# Tuning an antibody Fv against a DUF2513 domain-containing protein

The target is a DUF2513 domain-containing protein, or one domain of it: MTIAGYIKQRFSYIGEMSDVGASDFALDFGFNADKEASTEDKKLIGTLIDGFIEKNILHPTSVDESGFSASWSVDSIKTHIKLLLKKYGIDLNEETAAIVGLSVIKDVSDIW

The starting antibody Fv is: VH: QVQLQESGPGLVKPSQTLSLTCSFSGFSSSSIGQGFGWIRQPSGKGLEWLAYIFEGDVTLYNPSLKSRLTISKDTSKNQVSLKITSVTAADTAVYFCARGPPYIYNYWGQGTLVTVSS VL: DIQMTQSTSSLSASVGDRVTITCRASQRISRSLAWYQQKPGKAVKLLIYYASRLQSGVPSRFSGSGSGTDYTLTISSLQQEDFATYFCQQYYDSPATFGQGTKLEIK

Here is the predicted structure of the unmutated complex.
């Protein structure tokens, strides 16, 4: 399994990641997307992806600055998530989209 | 600003343990996927990767040296440490601390010289 | 270990010149190659990763290219601050390994 393939597999529980997105994710974090993933690679990638999903997708309001996340609008947080999903070609499944509030978010960023 | 500063003993006798410390500051709490590595440069020679420490205390070592290397991190002190046991003259080098993704480094310290001599 | 060879140890050029520095790997490294700049008394700086991707904050006069075993760093218009030693690094296989460096001297 290539590193890009392993990245896609690790993201699969929140949705489907595109091949280009998996390759871009690998490159942004210092991996070779086309290399066969070693046991060492899988340990690093697993740790990285668990943290990335937790901190950037599932719970972005858990940013460390006290009061900072309370001062930001829900729309700003959702825009940040949308940008990350677009950057890495991630289509959230229905369950995850509902958890992060995107299944009920109108495309209001296009109107504004 | 991101800062990394190495400190070490300067001079170490053969067969002793070399201990190095890297103090770091200025990193965002949102810097996911970043860890710390040690790289050395013997005089007039190229760079040699030694070790890397990542989230969850995941560690990587240069296989040719791994039996002598220990990397550790103390986040309460903002420090990363490297120990090299049983040193010889071949361990004389400038030692760099660096930060970045597991296999490439976008922030480096200025280096600290360690000489192994009787 | 994958050996990285920079065949030129020193290169002289003038401000404004186009400069090319080469690096060869002992085996194919699938573009897992980085370029670093080292100046005396200064921290090492990452310039290029994945053979051709420019690191944030690096001037656009720097570019990288190559595939397989042969890679190049190009400075399109040499500036006075570009006097430095340049290292290539492969990160395809552990351990990461570096070239011996090419010292760029500005006349």
């Amino acid at each position: 399994m290539t590193i890009a393939g392993y990245i896609k597999q690790r993201f699969s529980y929140i949705g489907e990641m595109s091949d280009v997105g998996a390759s871009d994710f690998a490159l942004d974090f210092g991996f070779n997307a086309d290399k066969e993933a070693s046991t060492e690679d899988k340990k690093l990638i697993g740790t990285l992806i668990d943290g990335f999903i937790e901190k950037n997708i599932l719970h972005p309001t858990s940013v460390d600055e006290s009061g900072f996340s309370a001062s930001w609008s829900v729309d700003s947080i959702k825009t940040h998530i949308k940008l990350l999903l677009k950057k890495y070609g991630i289509d959230l499944n229905e369950e995850t989209a509902a958890i992060v509030g995107l299944s009920v978010i109108k495309d209001v960023s296009d109107i504004w | 600003q991101v800062q990394l500063q190495e400190s070490g003993p300067g001079l170490v006798k053969p067969s002793q343990t070399l201990s190095l410390t890297c103090s770091f500051s200025g990193f965002s709490s949102s810097s996911i996927g970043q860890g710390f590595g040690w790289i050395r440069q013997p005089s007039g020679k190229g760079l040699e990767w030694l070790a890397y420490i990542f989230e969850g205390d995941v560690t990587l070592y240069n296989p040719s040296l791994k039996s002598r290397l220990t990397i550790s991190k103390d986040t309460s002190k903002n420090q990363v440490s490297l120990k090299i046991t049983s040193v010889t003259a071949a361990d004389t080098a400038v030692y760099f601390c660096a930060r970045g993704p597991p296999y490439i480094y976008n922030y480096w310290g200025q280096g600290t010289l360690v000489t192994v001599s009787s | 270990d994958i050996q990285m060879t920079q065949s030129t140890s020193s290169l002289s050029a003038s401000v404004g010149d186009r400069v090319t520095i080469t690096c060869r790997a002992s085996q194919r490294i699938s573009r897992s190659l980085a370029w670093y700049q080292q100046k005396p008394g200064k921290a090492v700086k990452l310039l290029i990763y994945y053979a051709s991707r420019l690191q944030s904050g690096v001037p656009s006069r720097f570019s990288g290219s190559g595939s397989g075993t042969d890679y190049t760093l190009t400075i399109s218009s040499l500036q006075q601050e570009d006097f430095a030693t340049y290292f290539c690094q492969q990160y395809y296989d552990s351990p990461a390994t570096f070239g011996q460096g090419t010292k760029l001297e500005i006349k």

Binder residues are marked HC (heavy chain) or LC (light chain), and unmarked residues are the target's. Numbering runs sequentially along each chain, without an antibody numbering scheme. All structures and binding effects here are computed, not measured in a laboratory.

The site spans helices and a loop. HC F54 rests on helical L44, T47 and L48, while HC I32 meets G51, F52 and K55. CDR-H3 covers F29, G30 and F31 and reaches D41 and L44. The light chain touches L27 and makes polar contacts with D24, N32 and K35. Each trial modifies the best design so far, called the incumbent.

## Trial 1

HC E55->Q with HC L60->V is predicted to strengthen binding. In CDR-H2, the glutamate only grazes T47, whereas glutamine hydrogen-bonds to its backbone, plausibly because an amide can act as a donor. Valine keeps leucine's contacts with E40 and L44. HC V58 also gains contact with K43, and HC Y103 a hydrogen bond to E40. Both substitutions carry forward, with their separate contributions unknown.

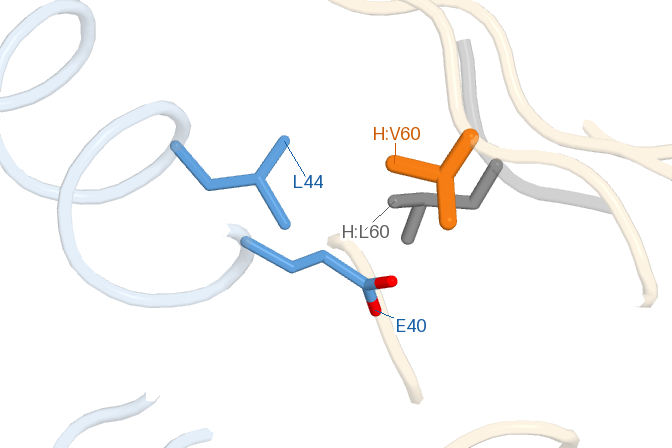
HC L60->V, with the old side chain gray, the new one orange, and target E40 and L44 blue. Each close-up shows one of several predicted models, with close polar atoms joined by dashes; the text goes by what most predictions agree on, which may be fewer bonds.

## Trial 2

The pair HC G33->V and LC Y92->W is predicted to underperform the incumbent by far. The CDR-H1 glycine lightly touches F29 and L48, and the CDR-L3 tyrosine holds K35 through packing and a backbone hydrogen bond. The variant cannot be placed reliably, so crowding by either larger residue is only a guess.

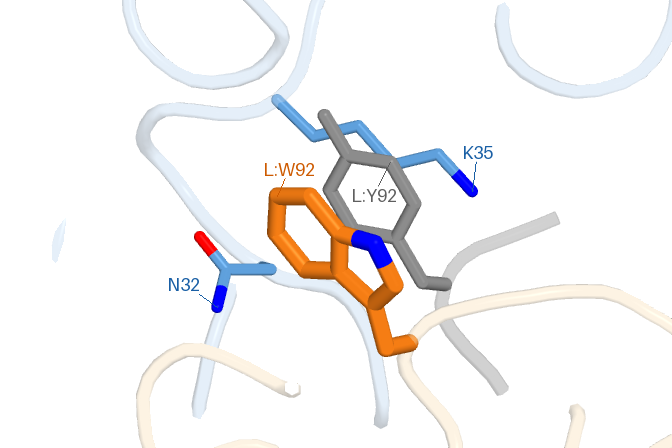
LC Y92->W with target N32 and K35.

## Trial 3

HC F54->Y with LC Y92->F is expected to impair binding severely. Both rings keep their contacts, and LC F92 adds N32. HC Y52 and HC V58 gain contact with L44, but HC Y103 loses it, and the hydrogen bonds to T47 and E40 disappear. A hydroxyl may be unwelcome beside the target's leucines, although neither substitution is isolated.

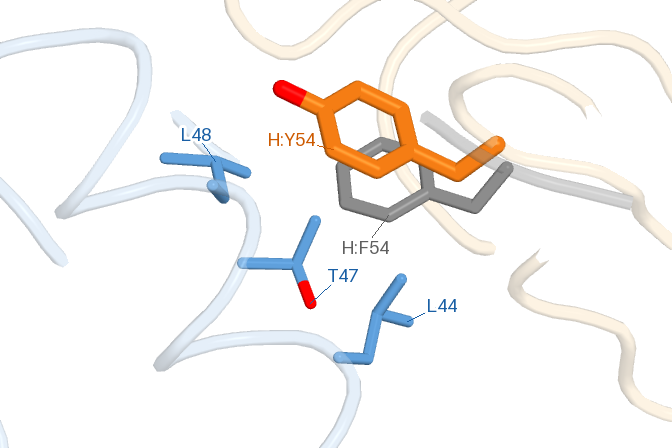
HC F54->Y with target L44, T47 and L48.

## Trial 4

Checked in silico, HC F54->M, HC V60->M, HC P101->I and LC Y92->E together look like a major downgrade. The original residues, spread over three loops, touch the L44 helix, F29 and K35. No dependable bound arrangement emerges, so contacts cannot identify the cause.

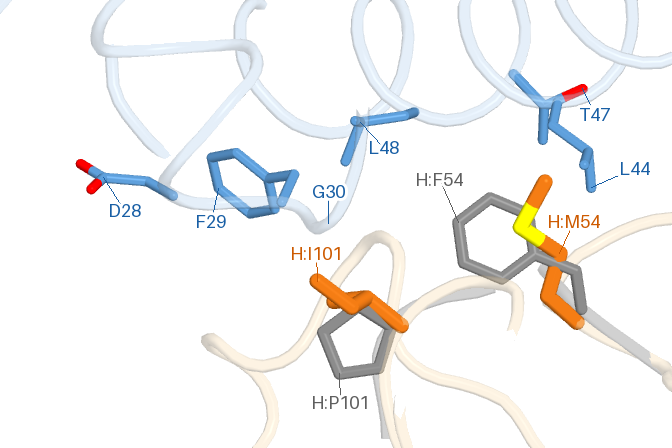
HC F54->M and HC P101->I, laid onto the incumbent's pose, with target F29, L44, T47 and L48.

## Trial 5

Predicted affinity for the HC P101->I, LC S32->F variant goes down. Isoleucine keeps the CDR-H3 contact with F29. In CDR-L1, phenylalanine trades serine's hydrogen bond to N32 for packing against L27, F31 and N32. The hydrogen bonds to T47 and E40 also vanish, suggesting that added nonpolar contact does not repay the polar losses.

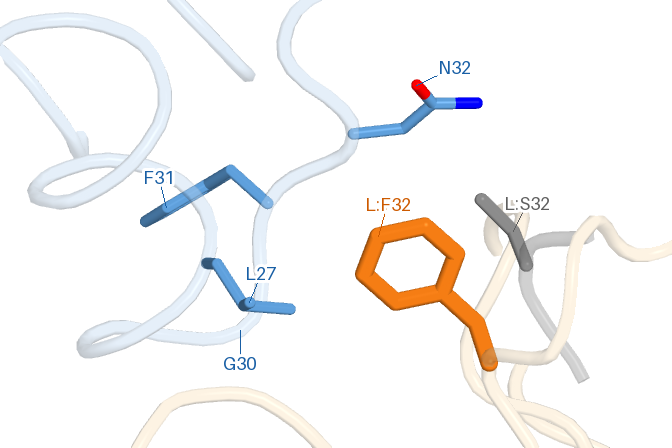
LC S32->F with target L27, G30, F31 and N32.

## Trial 6

HC I32->V leaves predicted binding about as it is. Valine is one carbon smaller but still reaches G51, F52 and K55 from CDR-H1, so that carbon seems dispensable. The incumbent stays.

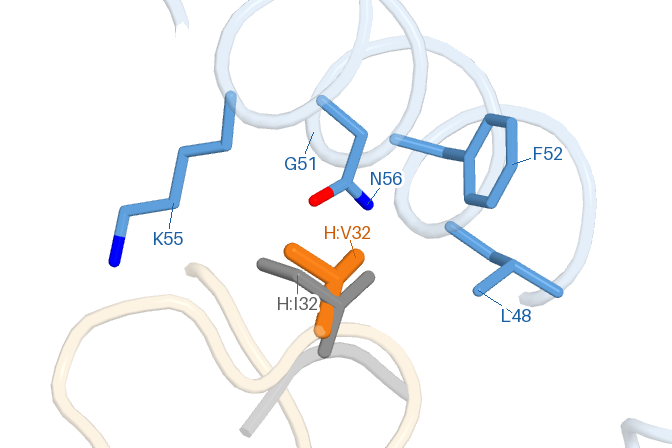
HC I32->V with target G51, F52 and K55.

## Trial 7

The set HC I32->Y, LC S30->M, LC S32->K and LC Y50->S falls far short of the incumbent in the prediction. It enlarges the residue facing G51, replaces both serines that hydrogen-bond to N32, and removes the CDR-L2 ring lying against L27. Any of these could hurt, and the modelled complex is too uncertain to say which.

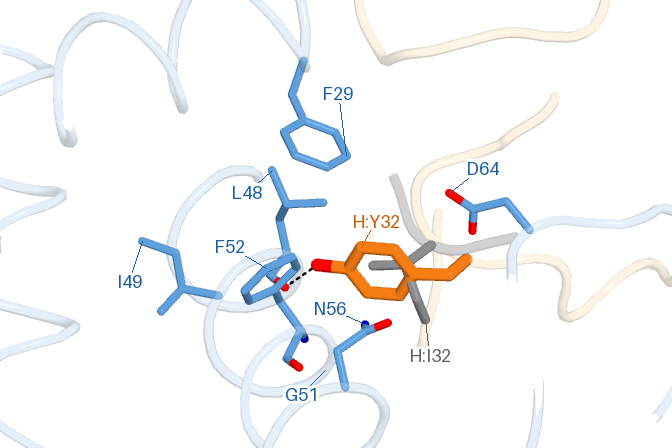
HC I32->Y with target residues including L48, G51 and F52.

## Trial 8

HC I32->D with HC Y103->P is expected to impair binding greatly. Aspartate puts a charge where isoleucine meets G51 and F52. Proline constrains CDR-H3 and removes a tyrosine that touches F31 and L44 and hydrogen-bonds to E40 and D41. Charge burial or loop distortion could be responsible, but there is no trustworthy pose to inspect.

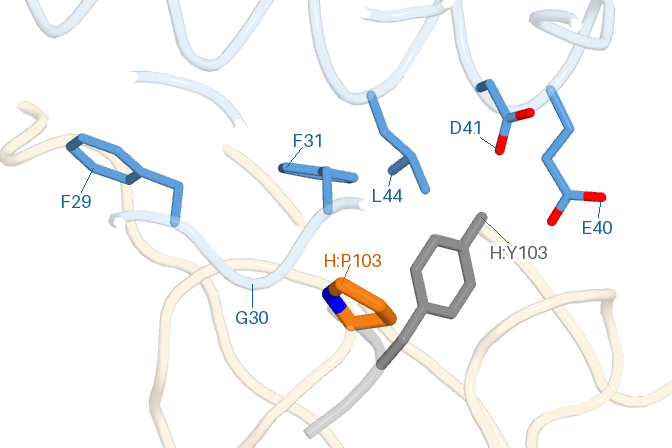
HC Y103->P with target F31, E40, D41 and L44.

## Trial 9

Checked computationally, HC S28->F, HC Y52->W, LC S30->D and LC Y91->S look like a downgrade. HC F28 newly brushes D64, and HC W52 leans on L48 where tyrosine skimmed L44. The light-chain positions keep their backbone hydrogen bond to N32 and faint contact with G30, respectively.

The binder also shifts: HC K73 gains a salt bridge with E65, but HC F54 leaves L44 and T47, and HC I32 leaves K55. Those losses may outweigh the new contacts.

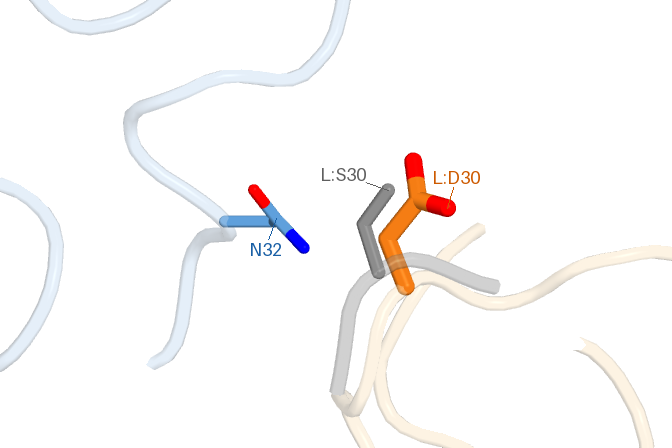
LC S30->D with target N32.

## Trial 10

Predicted affinity for the HC F27->H variant stays about the same. Neither ring at this CDR-H1 position makes lasting contact with the target, which fits the result. The substitution is not kept.

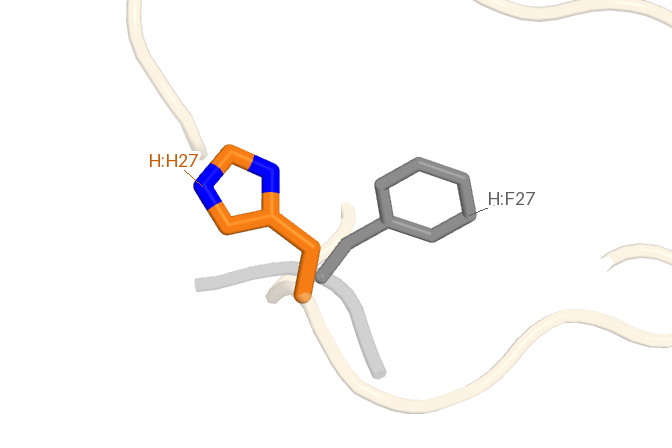
HC F27->H, with no target residue close enough to draw.

## Trial 11

LC Y92->E is predicted to weaken binding. The backbone hydrogen bond to K35 survives, but the packing against that lysine goes, as do LC D93's salt bridge with it and HC Y103's hydrogen bond to E40. An acid near a lysine does not guarantee a gain: the tyrosine may help hold K35 where the neighboring aspartate can pair with it.

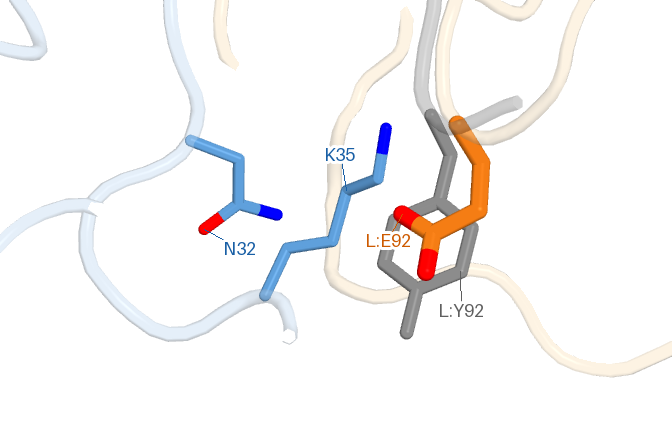
LC Y92->E with target N32 and K35.

## Trial 12

Against the incumbent, HC P102->F is predicted to underperform badly. The proline sits against F31 and L44, and with phenylalanine no convincing complex is found. Hydrophobicity alone appears insufficient here, and proline's compactness or its hold on the CDR-H3 backbone may matter more.

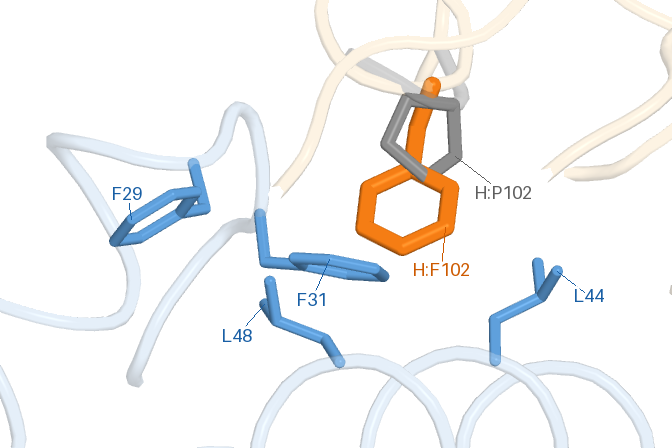
HC P102->F with target F29, F31, L44 and L48.

## Trial 13

Together, HC S31->T, HC I32->V, HC P101->I and HC Y103->G are expected to improve binding. HC T31, like the serine, makes no stable contact here, and HC V32 preserves the contacts with G51, F52 and K55. HC I101 extends proline's F29 contact to G30. Glycine gives up all of the tyrosine's contacts, and HC P102 loses L44.

The contacts alone do not explain the gain, though a more flexible CDR-H3 might settle better against the target. All four substitutions carry forward, and none can be credited alone.

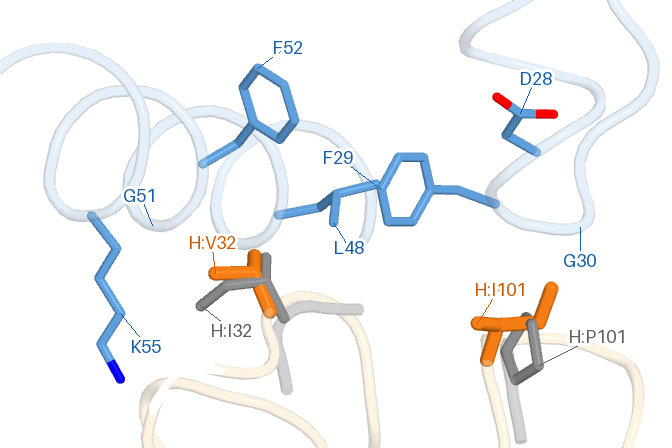
HC I32->V and HC P101->I with target F29, G30, G51, F52 and K55.

## Trial 14

In silico, HC V32->T, HC F54->Q, HC G56->L and HC V58->F look like a steep downgrade. The first two put polar groups at contacts with F52 and with L44 and L48. The others add bulk near K43 and T47. Lost hydrophobic packing and crowding are both plausible, but the variant has no reliable placement to confirm either.

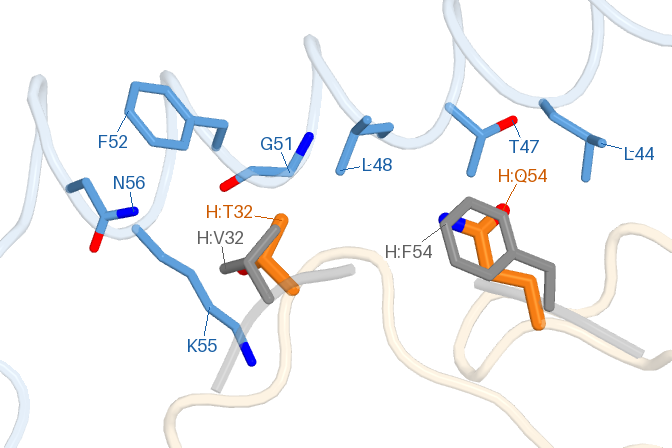
HC V32->T and HC F54->Q, laid onto the incumbent's pose, with target L44, L48, G51 and F52.

## Trial 15

Predicted affinity for the HC P102->M, LC Y92->W variant drops sharply. In the incumbent, the proline touches F31 and the tyrosine lies against N32 and K35. The variant's contacts cannot be assigned with confidence. Both proline replacement and this tryptophan appear in earlier large losses, so either could contribute.

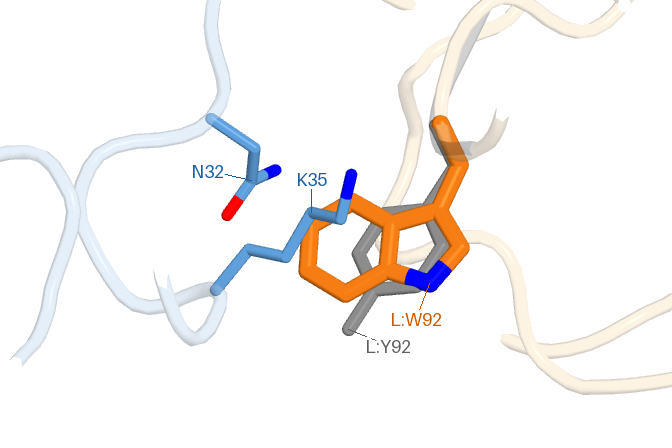
LC Y92->W, laid onto the incumbent's pose, with target N32 and K35.

## Trial 16

LC A96->R is predicted to strengthen binding and is kept. Neither residue at this CDR-L3 position contacts the target consistently, and the only new contact is between HC V58 and L44. The effect may be indirect, through loop positioning, but the contacts do not establish a mechanism.

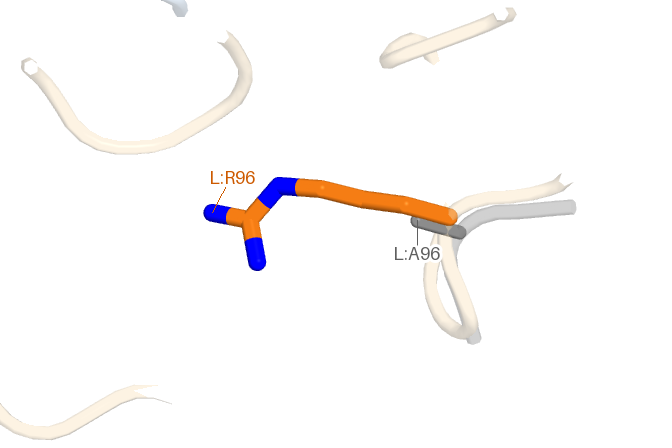
LC A96->R, with no target residue close enough to draw.

## The resulting design

The best design comes from trial 16 and is predicted to bind far better than the start, with a confidently modelled interface. It carries HC S31->T, HC I32->V, HC E55->Q, HC L60->V, HC P101->I, HC Y103->G and LC A96->R. Its model also shows hydrogen bonds from HC T31 to E65 and from LC S94 to E40.

Its sequence is: VH: QVQLQESGPGLVKPSQTLSLTCSFSGFSSSTVGQGFGWIRQPSGKGLEWLAYIFQGDVTVYNPSLKSRLTISKDTSKNQVSLKITSVTAADTAVYFCARGIPGIYNYWGQGTLVTVSS VL: DIQMTQSTSSLSASVGDRVTITCRASQRISRSLAWYQQKPGKAVKLLIYYASRLQSGVPSRFSGSGSGTDYTLTISSLQQEDFATYFCQQYYDSPRTFGQGTKLEIK

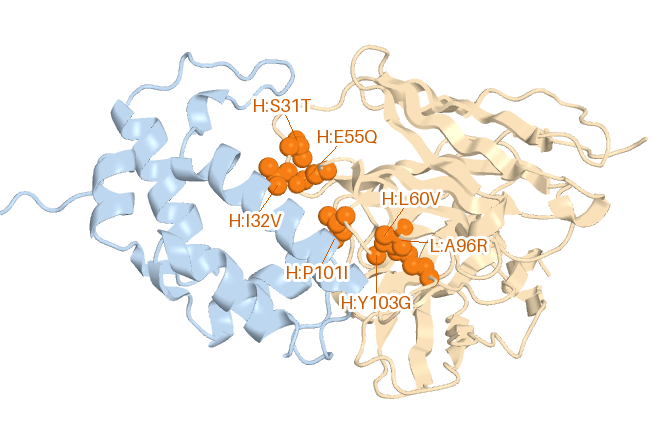
The final complex, with the target pale blue, the binder pale orange, and side chains that differ from the start as orange spheres.

## What this target wants from a binder

On the helical surface, the predictions favor nonpolar side chains: valine or isoleucine at HC 32 against G51 and F52, phenylalanine at HC 54 against L44 and L48, and valines at HC 58 and HC 60 beside L44. HC Q55 adds a hydrogen bond to the T47 backbone. Over F29 to F31, the favored combination is HC I101, HC P102 and HC G103.

In the light chain, they favor serines at LC 30 and LC 32 for N32, LC Y50 against L27, and LC Y92 with LC D93 around K35. LC R96 helps without steady target contact.

The clearest things to avoid are phenylalanine at HC 102 and glutamate at LC 92, each predicted to harm binding on its own. Polar residues at HC 32 or HC 54, bulky ones at LC 32, and tryptophan at LC 92 also look unfavorable, although that evidence comes only from combined substitutions.